The target was bacterial ribose 5-phosphate isomerase B.

Target sequence: MKIALGSDHAGFELKEDLRVRLAGLKIEVLDLGAKDESPVDYPDIGASVAEKVSRGEVERGVLICGSGIGMSIGANRFPGVRAALCHDVYTSRMSREHNDANLLVLGGRLIEKGLAREIVKVWLATGFEGGRHQKRLDKIAALEKKITGNARE

Starting minibinder sequence: NLPDGKNMTPEDWENFRDEVLDEADEAFFRRWYVKSQEYVARRAGLGDDAAFVAYMRRYRRAKRRMLRRVEARYQRLKRRLGGPQ

This is the structural model for those sequences.
């Protein structure tokens, strides 16, 4: 599995901890920054990760910022991205089983490293259930297509 | 409320099944929210891979068992109310 990983300055320390943990799980990590704690604009980092997931260049992404809220908003603007802001093991598992989330978002100022590690472990170990959940995702995909103007062509 | 099987299309039965499963999932996830918090309180930051594997195995087994029981109940109800086989 190949994972794109990114953070702004507020998520940098947590990103570095998770990068080491993911390497320990023998997961190929594409670290797209930030490279230090100097301030960066979260939409720029968020877009770089979300684009790779959207284009299928990586299987999944992980994004970390202060609260995670802005990153999740921005990432979900990319076609095919299903970004889930998770704050515990429960939301992590649900994002996979029910929503087939392919981009995990964490609030680096809100989540302790120990909890974040468990959130990521559950997220990577949890499959999508399909069935009625796939039908709901298909409705979301159809709406996205309609909104971006393909319906008039 | 129980469906009126006499006036249901195949799509109506599928939607009813989805509603039954959603309700069961909500109850199941509510119970496992507590268990997930307990697991994290005991194990977060300890790096105990065996505890994680055991936790996930317990969860997966419980989920499969719940889904099988709910599906069986739905099929019995559908037969009683004259739904398609």
């Amino acid at each position: 599995m190949k994972i794109a990983l990114g953070s702004d300055h507020a998520g940098f320390e947590l990103k570095e901890d998770l990068r080491v943990r993911l390497a320990g799980l023998k997961i190929e990590v594409l670290d797209l920054g930030a490279k230090d704690e100097s301030p960066v604009d979260y939409p720029d980092i968020g877009a770089s990760v979300a684009e790779k997931v959207s284009r299928g260049e990586v299987e999944r992404g992980v994004l970390i910022c202060g609260s995670g809220i802005g990153m999740s908003i921005g990432a979900n603007r990319f076609p095919g991205v299903r970004a889930a802001l998770c704050h515990d093991v429960y939301t992590s598992r649900m994002s996979r089983e029910h929503n087939d989330a392919n981009l995990l978002v964490l609030g680096g100022r809100l989540i302790e490293k120990g909890l974040a590690r468990e959130i990521v472990k559950v997220w990577l170990a949890t499959g999508f259930e399909g069935g009625r959940h796939q039908k709901r995702l298909d409705k979301i995909a159809a709406l996205e297509k309609k909104i971006t103007g393909n319906a008039r062509e | 409320n129980l469906p009126d099987g006499k006036n249901m299309t195949p799509e109506d039965w599928e939607n009813f099944r989805d509603e039954v499963l959603d309700e069961a999932d909500e109850a199941f996830f509510r119970r496992w929210y507590v268990k997930s918090q307990e697991y994290v309180a005991r194990r977060a930051g300890l790096g105990d891979d065996a505890a994680f594997v055991a936790y996930m195995r317990r969860y997966r087994r419980a989920k499969r068992r719940m889904l099988r029981r709910v599906e069986a109940r739905y099929q019995r109800l559908k037969r009683r109310l004259g739904g398609p086989q």

All structures and binding outcomes below were computed, and none was measured.

## Variant 1: Ser36Ile

Ser36Ile replaced a serine on binder helix 1 that lay against target Val89 and hydrogen-bonded to Arg93. Judged against the starting sequence, the initial working design, the predicted hold on the target was far looser. No reliable pose emerged, but isoleucine cannot make that hydrogen bond, which may explain the loss.

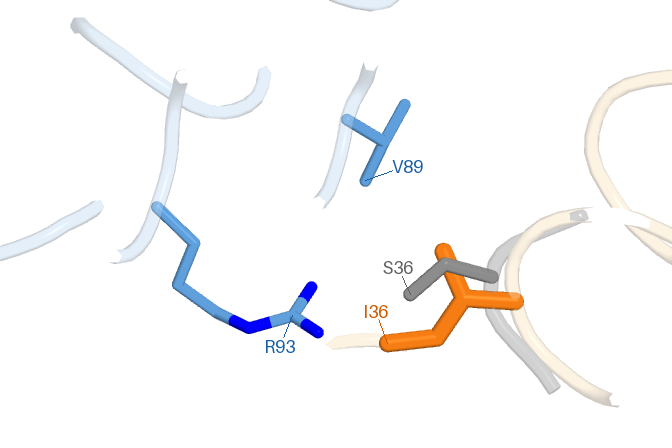
Ser36Ile laid onto the earlier pose near target Val89 and Arg93, with the old side chain gray, the new one orange and target residues blue. Dashes in these pictures mark polar contacts in a single prediction; only those that persist from model to model count as bonds in the text.

## Variant 2: Phe29Trp

Phe29Trp enlarged a helix 1 ring that rested on target Tyr90, Met94 and His98. Following the swap, the modelled complex was less stable. The binder could not be placed with confidence; tryptophan may have been too bulky for this patch.

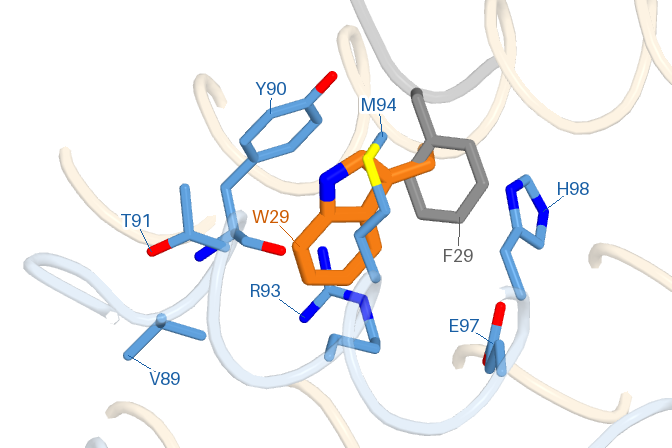
Phe29Trp laid onto the earlier pose near target Tyr90, Met94 and His98.

## Variant 3: Asp22Pro

Asp22Pro replaced a helix 1 aspartate that formed salt bridges with target Arg132 and Arg136. Predicted recognition of the target was far poorer than in the working design, and the pose was uncertain. Proline offers the arginines no countercharge and might also have strained the helix here.

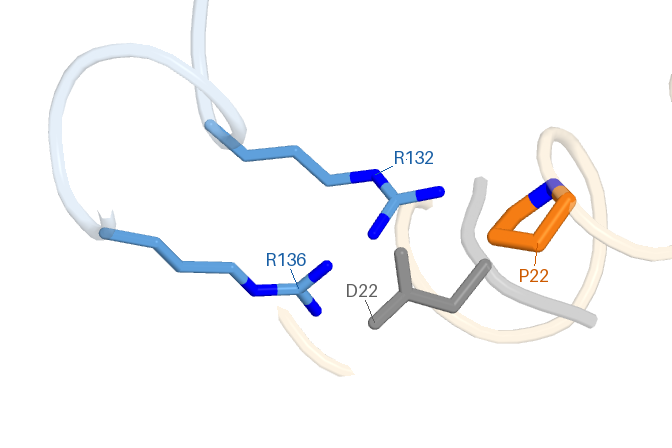
Asp22Pro beside target Arg132 and Arg136.

## Variant 4: Phe52Gln

Phe52Gln changed a helix 2 residue seated against target Lys121, Val122 and Ala125. This variant was predicted to bind more loosely. It gave no dependable pose, but a polar amide probably covered these side chains' hydrocarbon surfaces less well than the ring.

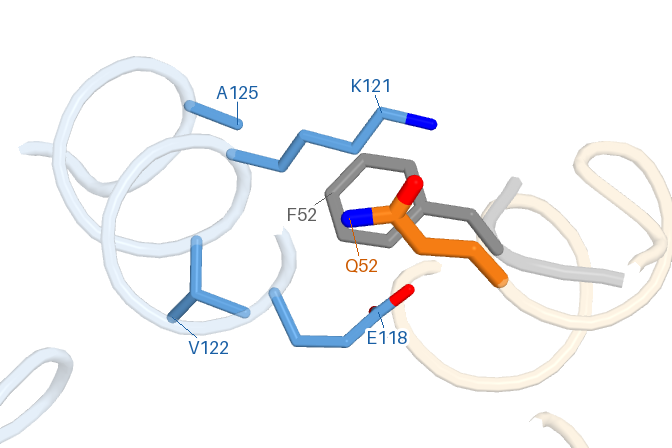
Phe52Gln beside target Glu118, Lys121, Val122 and Ala125.

## Variant 5: Ser36Asp

Ser36Asp put an acid in place of the serine that touched target Val89 and hydrogen-bonded to Arg93. Taken on its own, the swap appeared to favor binding in the prediction, and it entered the working design.

Asp36 stayed against Val89 and formed a salt bridge with Arg93, the likely source of the gain. Elsewhere, binder Asp25 gained a hydrogen bond to target His98, binder Phe29 reached Arg93, and binder Tyr55 lost its hydrogen bond to that arginine.

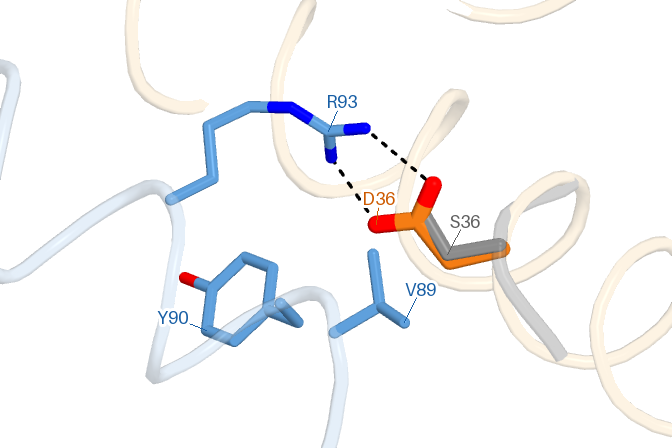
Ser36Asp beside target Val89, Tyr90 and Arg93.

## Variant 6: Ala27Pro/Arg43Tyr

Ala27Pro/Arg43Tyr changed two helix 1 residues: Ala27 had no lasting target contact, and Arg43 only grazed target Glu118. As far as predicted binding went, the pair was beneficial, and both swaps were carried forward.

Pro27 likewise had no regular partner, and Tyr43 still only grazed Glu118. The newly gained contacts of binder Asp25 and Phe29 disappeared. These contacts did not explain the improvement, and neither swap could be credited alone.

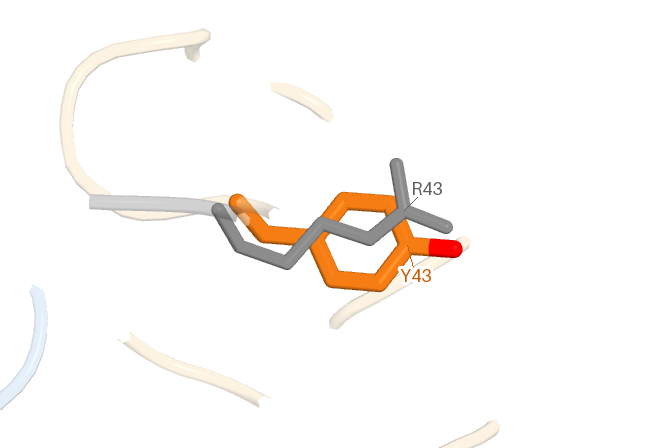
Arg43Tyr, with no target residue close enough to draw.

## Variant 7: Asp22Leu/Tyr59Phe

Asp22Leu/Tyr59Phe replaced the acid paired with target Arg132 and Arg136, and a helix 2 tyrosine that lay on target Arg93 and Glu97, hydrogen-bonding to the latter. Against the working design, the computed hold was looser.

Leu22 only brushed Arg132, while Phe59 kept the packing without the hydrogen bond. Binder Leu21 left Arg132, and the packing of binder Phe29 and Lys63 shifted. The lost polar contacts were a plausible cause, though the swaps' shares could not be separated.

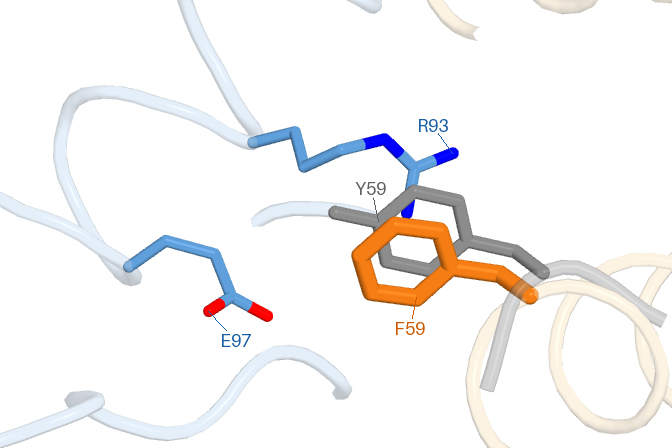
Tyr59Phe beside target Arg93 and Glu97.

## Variant 8: Phe52Gln

Phe52Gln was repeated on the updated working design, where the ring still met target Lys121, Val122 and Ala125. Following the swap, the predicted complex was again less stable.

Gln52 retained only Lys121, and binder Arg60 lost its hydrogen bond to the Ala125 backbone. Binder Asp49 paired with Lys121 and binder Met56 reached Val122, but these apparently did not make up for the ring's nonpolar packing.

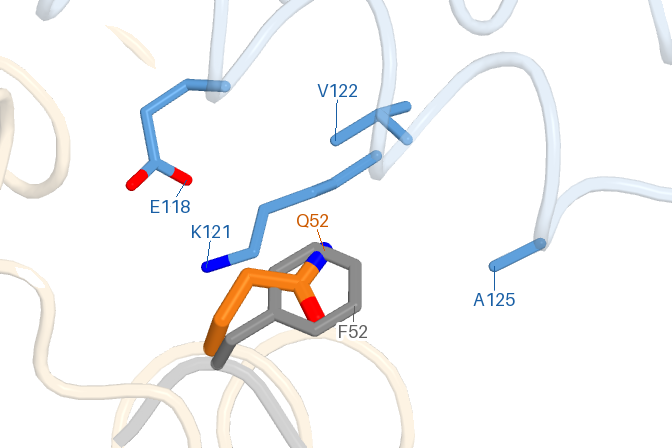
Phe52Gln with target Glu118, Lys121, Val122 and Ala125.

## Variant 9: Gly45Leu

Gly45Leu added a side chain to a binder loop residue that skimmed target Gly114, Arg117 and Glu118. Modelled recognition was poorer than in the working design. Leu45 found no steady partner, and binder Met56 lost contact with target Ala125, although binder Asp49 paired with target Lys121. The loop may have needed glycine's small size or backbone freedom.

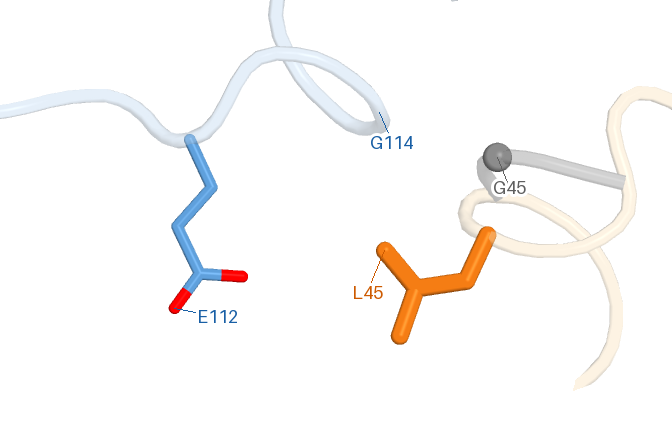
Gly45Leu near target Glu112 and Gly114.

## Variant 10: Asp22Tyr/Tyr55Gly

Asp22Tyr/Tyr55Gly replaced the partner of target Arg132 and Arg136, along with a helix 2 tyrosine in slight contact with target Arg93. The variant was expected to bind far more loosely. Tyr22 scarcely reached Arg132, and Gly55 made no lasting contact. Lost salt bridges, a helix loosened by glycine, or both could have been responsible.

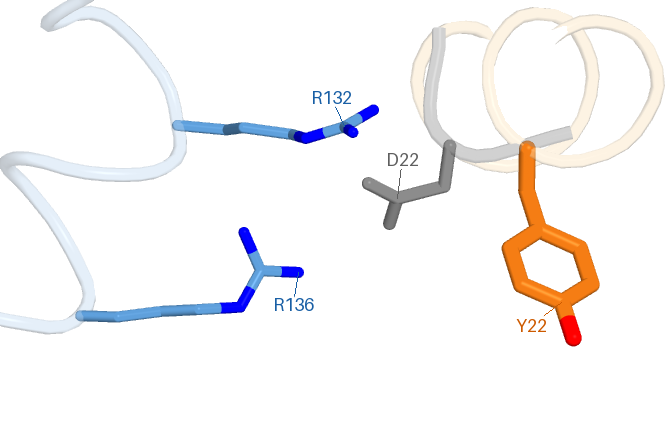
Asp22Tyr beside target Arg132 and Arg136.

## Variant 11: Asp36Val

Asp36Val replaced the acid that touched target Val89 and paired with Arg93. On its own, the swap appeared to strongly disfavor predicted binding. No trustworthy pose was found. Like isoleucine earlier, valine is nonpolar and branched near the backbone, and it probably left Arg93 without a polar partner here.

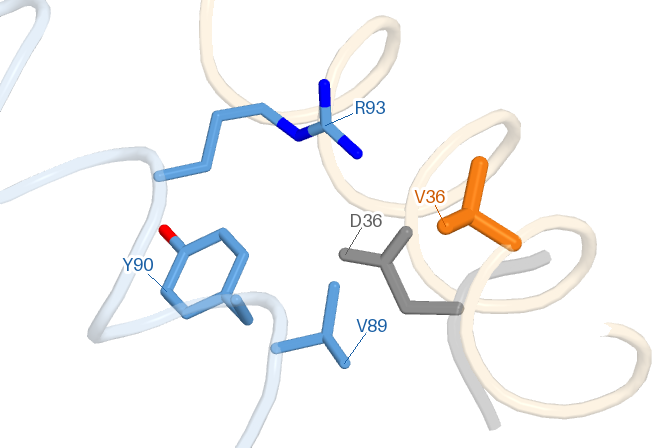
Asp36Val beside target Val89, Tyr90 and Arg93.

## Variant 12: Asp25Glu

Asp25Glu lengthened a helix 1 acid that formed a salt bridge with target Arg132. For computed binding, the swap was beneficial, and it joined the working design.

Glu25 kept the bridge but came close to the like charge of target Glu129. Binder Phe29 lost contact with target Tyr90, as did binder Met56 with target Ala125. The contacts left the gain unexplained, though glutamate's longer reach or greater preference for helices may have helped.

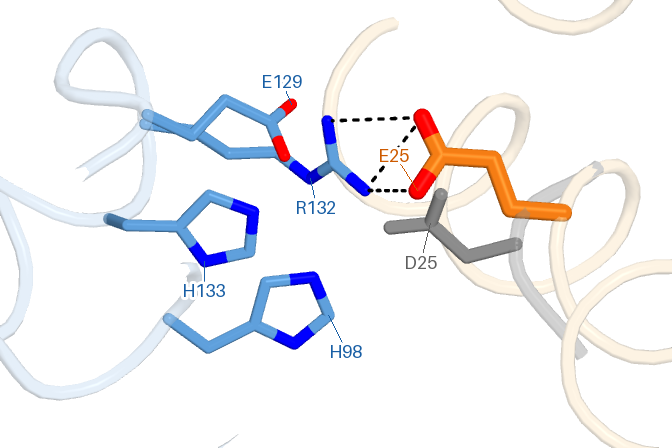
Asp25Glu among target His98, Glu129, Arg132 and His133.

## Variant 13: Phe29Asn

Phe29Asn put a small amide in place of the ring that now rested on target Met94 and His98. The predicted hold was neither clearly firmer nor looser, so the working design kept Phe29. Asn29 touched only Met94. Together with the tryptophan result, this suggested that the site tolerated a smaller residue more readily than a larger one.

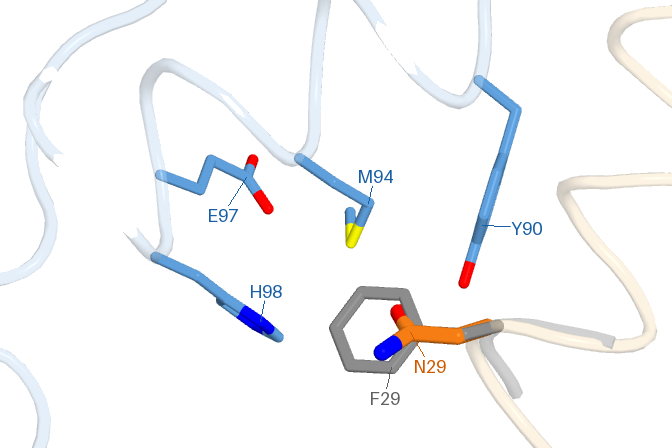
Phe29Asn beside target Tyr90, Met94, Glu97 and His98.

## Variant 14: Tyr39Ile/Leu67Met

Tyr39Ile/Leu67Met changed a helix 1 tyrosine that leaned on and hydrogen-bonded to target Glu118, and a helix 2 leucine that grazed target Glu129. Following these swaps, the modelled complex was far less stable.

Ile39 had no steady contact, while Met67 still grazed Glu129. New links from binder Gln37 to target Asp88 and binder Asp49 to target Lys121 did not compensate. Losing Tyr39 was the likelier cause, although this variant did not isolate it.

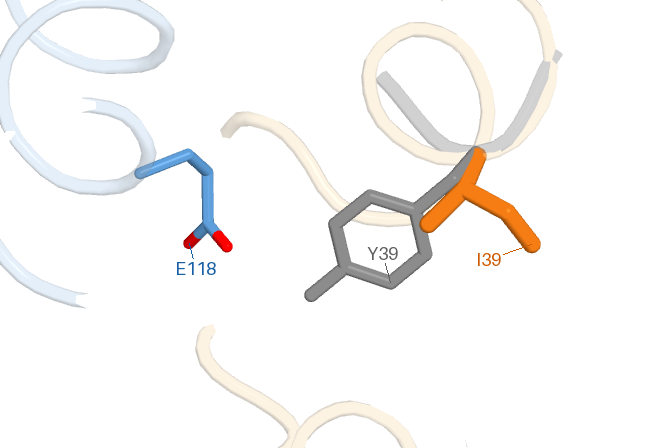
Tyr39Ile beside target Glu118.

## Variant 15: Tyr55Glu

Tyr55Glu placed an acid where the tyrosine had lightly touched target Arg93. Predicted recognition was poorer than in the working design. Glu55 formed no salt bridge or other lasting target contact, though binder Met56 regained target Ala125. So small a contact change hardly explained the result; the ring may have supported the binder's own structure.

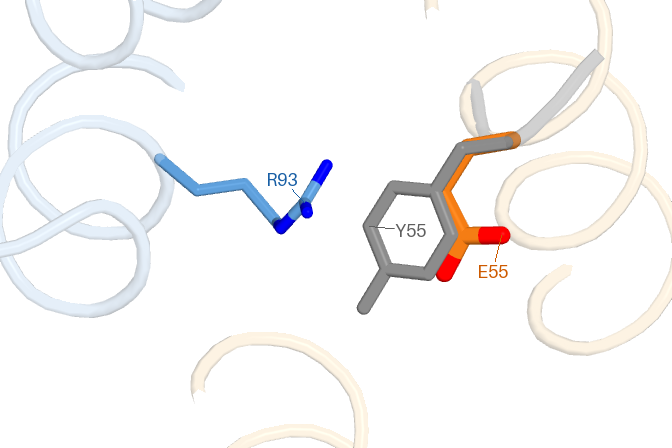
Tyr55Glu near target Arg93.

## Variant 16: Ala62Gly

Ala62Gly removed a methyl group from a helix 2 position with no regular target contact. The variant was predicted to bind much like the working design and was not kept. Gly62 also had no steady partner, which probably explained the indifference.

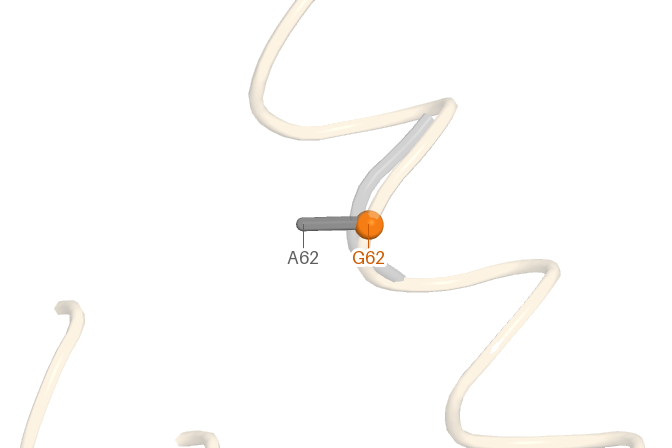
Ala62Gly, with no target residue near enough to show.

## Variant 17: Leu21Phe

Leu21Phe replaced a helix 1 leucine lying along target Arg132. Taken alone, the swap appeared roughly neutral for modelled binding, and Leu21 stayed. Phe21 only brushed the arginine, suggesting that close packing here contributed little.

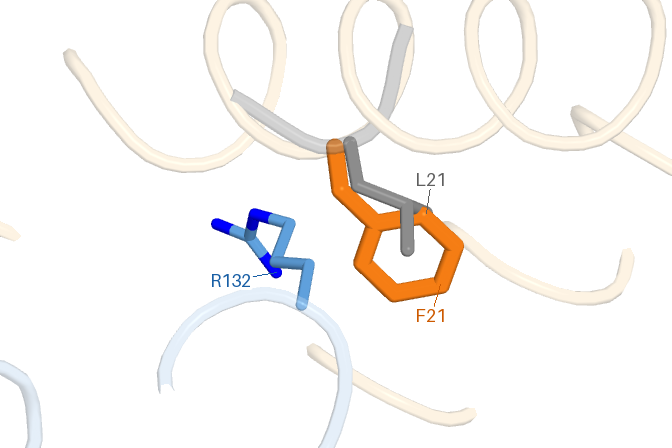
Leu21Phe beside target Arg132.

## Variant 18: Asp36Ile

Asp36Ile replaced an aspartate that touched target Val89, paired with Arg93 and by now also hydrogen-bonded to the Tyr90 backbone. As far as predicted binding went, it was highly detrimental.

Ile36 sat against Val89 and Tyr90, and binder Tyr55 recovered its hydrogen bond to Arg93. Nonpolar packing apparently could not replace the carboxylate's bonds, in keeping with every earlier swap at this position.

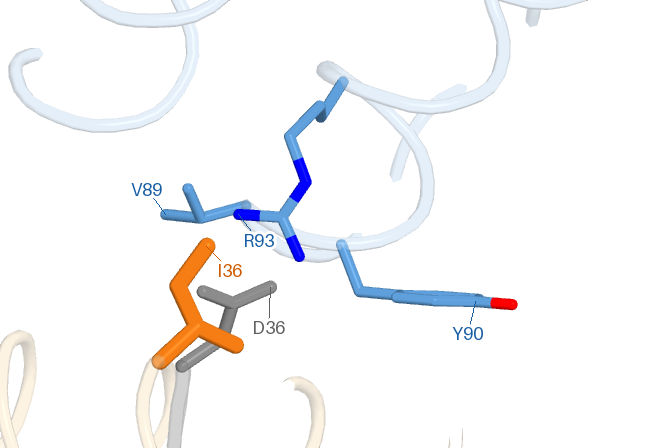
Asp36Ile beside target Val89, Tyr90 and Arg93.

## Variant 19: Tyr39Arg

Tyr39Arg put a positive charge in place of the tyrosine that lay against and hydrogen-bonded to target Glu118. Judged against the working design, the computed hold was far looser.

Arg39 formed a salt bridge with Glu118 but sat near the positive target Lys121, and binder Val40 lost contact with target Val89. Repulsion and lost packing probably outweighed the new charge pair.

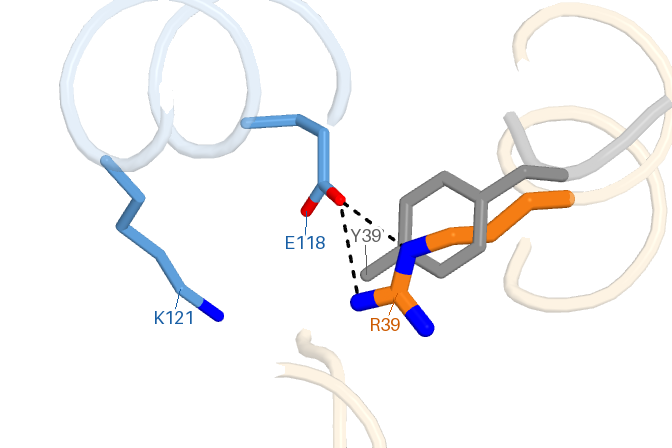
Tyr39Arg beside target Glu118 and Lys121.

## The final design

The best design carried Asp25Glu/Ala27Pro/Ser36Asp/Arg43Tyr. It was predicted to bind far better than the start, with a confidently modelled interface.

Final sequence: NLPDGKNMTPEDWENFRDEVLDEAEEPFFRRWYVKDQEYVARYAGLGDDAAFVAYMRRYRRAKRRMLRRVEARYQRLKRRLGGPQ

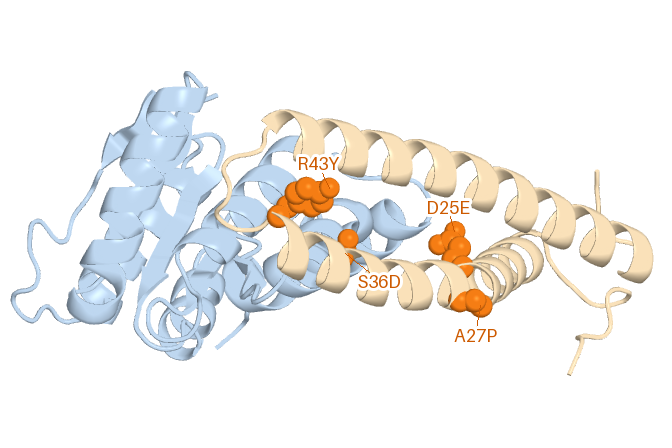
The final complex, with the target pale blue, the binder pale orange and side chains that differ from the start as orange spheres.

## What the target wants from a binder

The predictions favored acids on helix 1 facing the target's arginines: Asp36 for Arg93, Asp22 for Arg132 and Arg136, and Glu25 for Arg132. Position 36 was the clearest case, with aspartate ahead of serine, and valine and isoleucine far behind.

They also favored binder Tyr39 against target Glu118, and binder Phe52 over target Lys121, Val122 and Ala125. Binder Tyr59 hydrogen-bonded to target Glu97 but was never changed alone. Binder Asp18, Tyr33, Val40, Arg60 and Lys63 completed the interface and went untested.

Binder positions 21 and 62 each tolerated a swap, and position 29 accepted asparagine but not tryptophan. The predictions argued against removing the acids at 22 and 36, giving up the rings at 39, 52 and 55, putting leucine in place of loop Gly45, or adding a salt bridge at 39 that brought a positive charge beside target Lys121.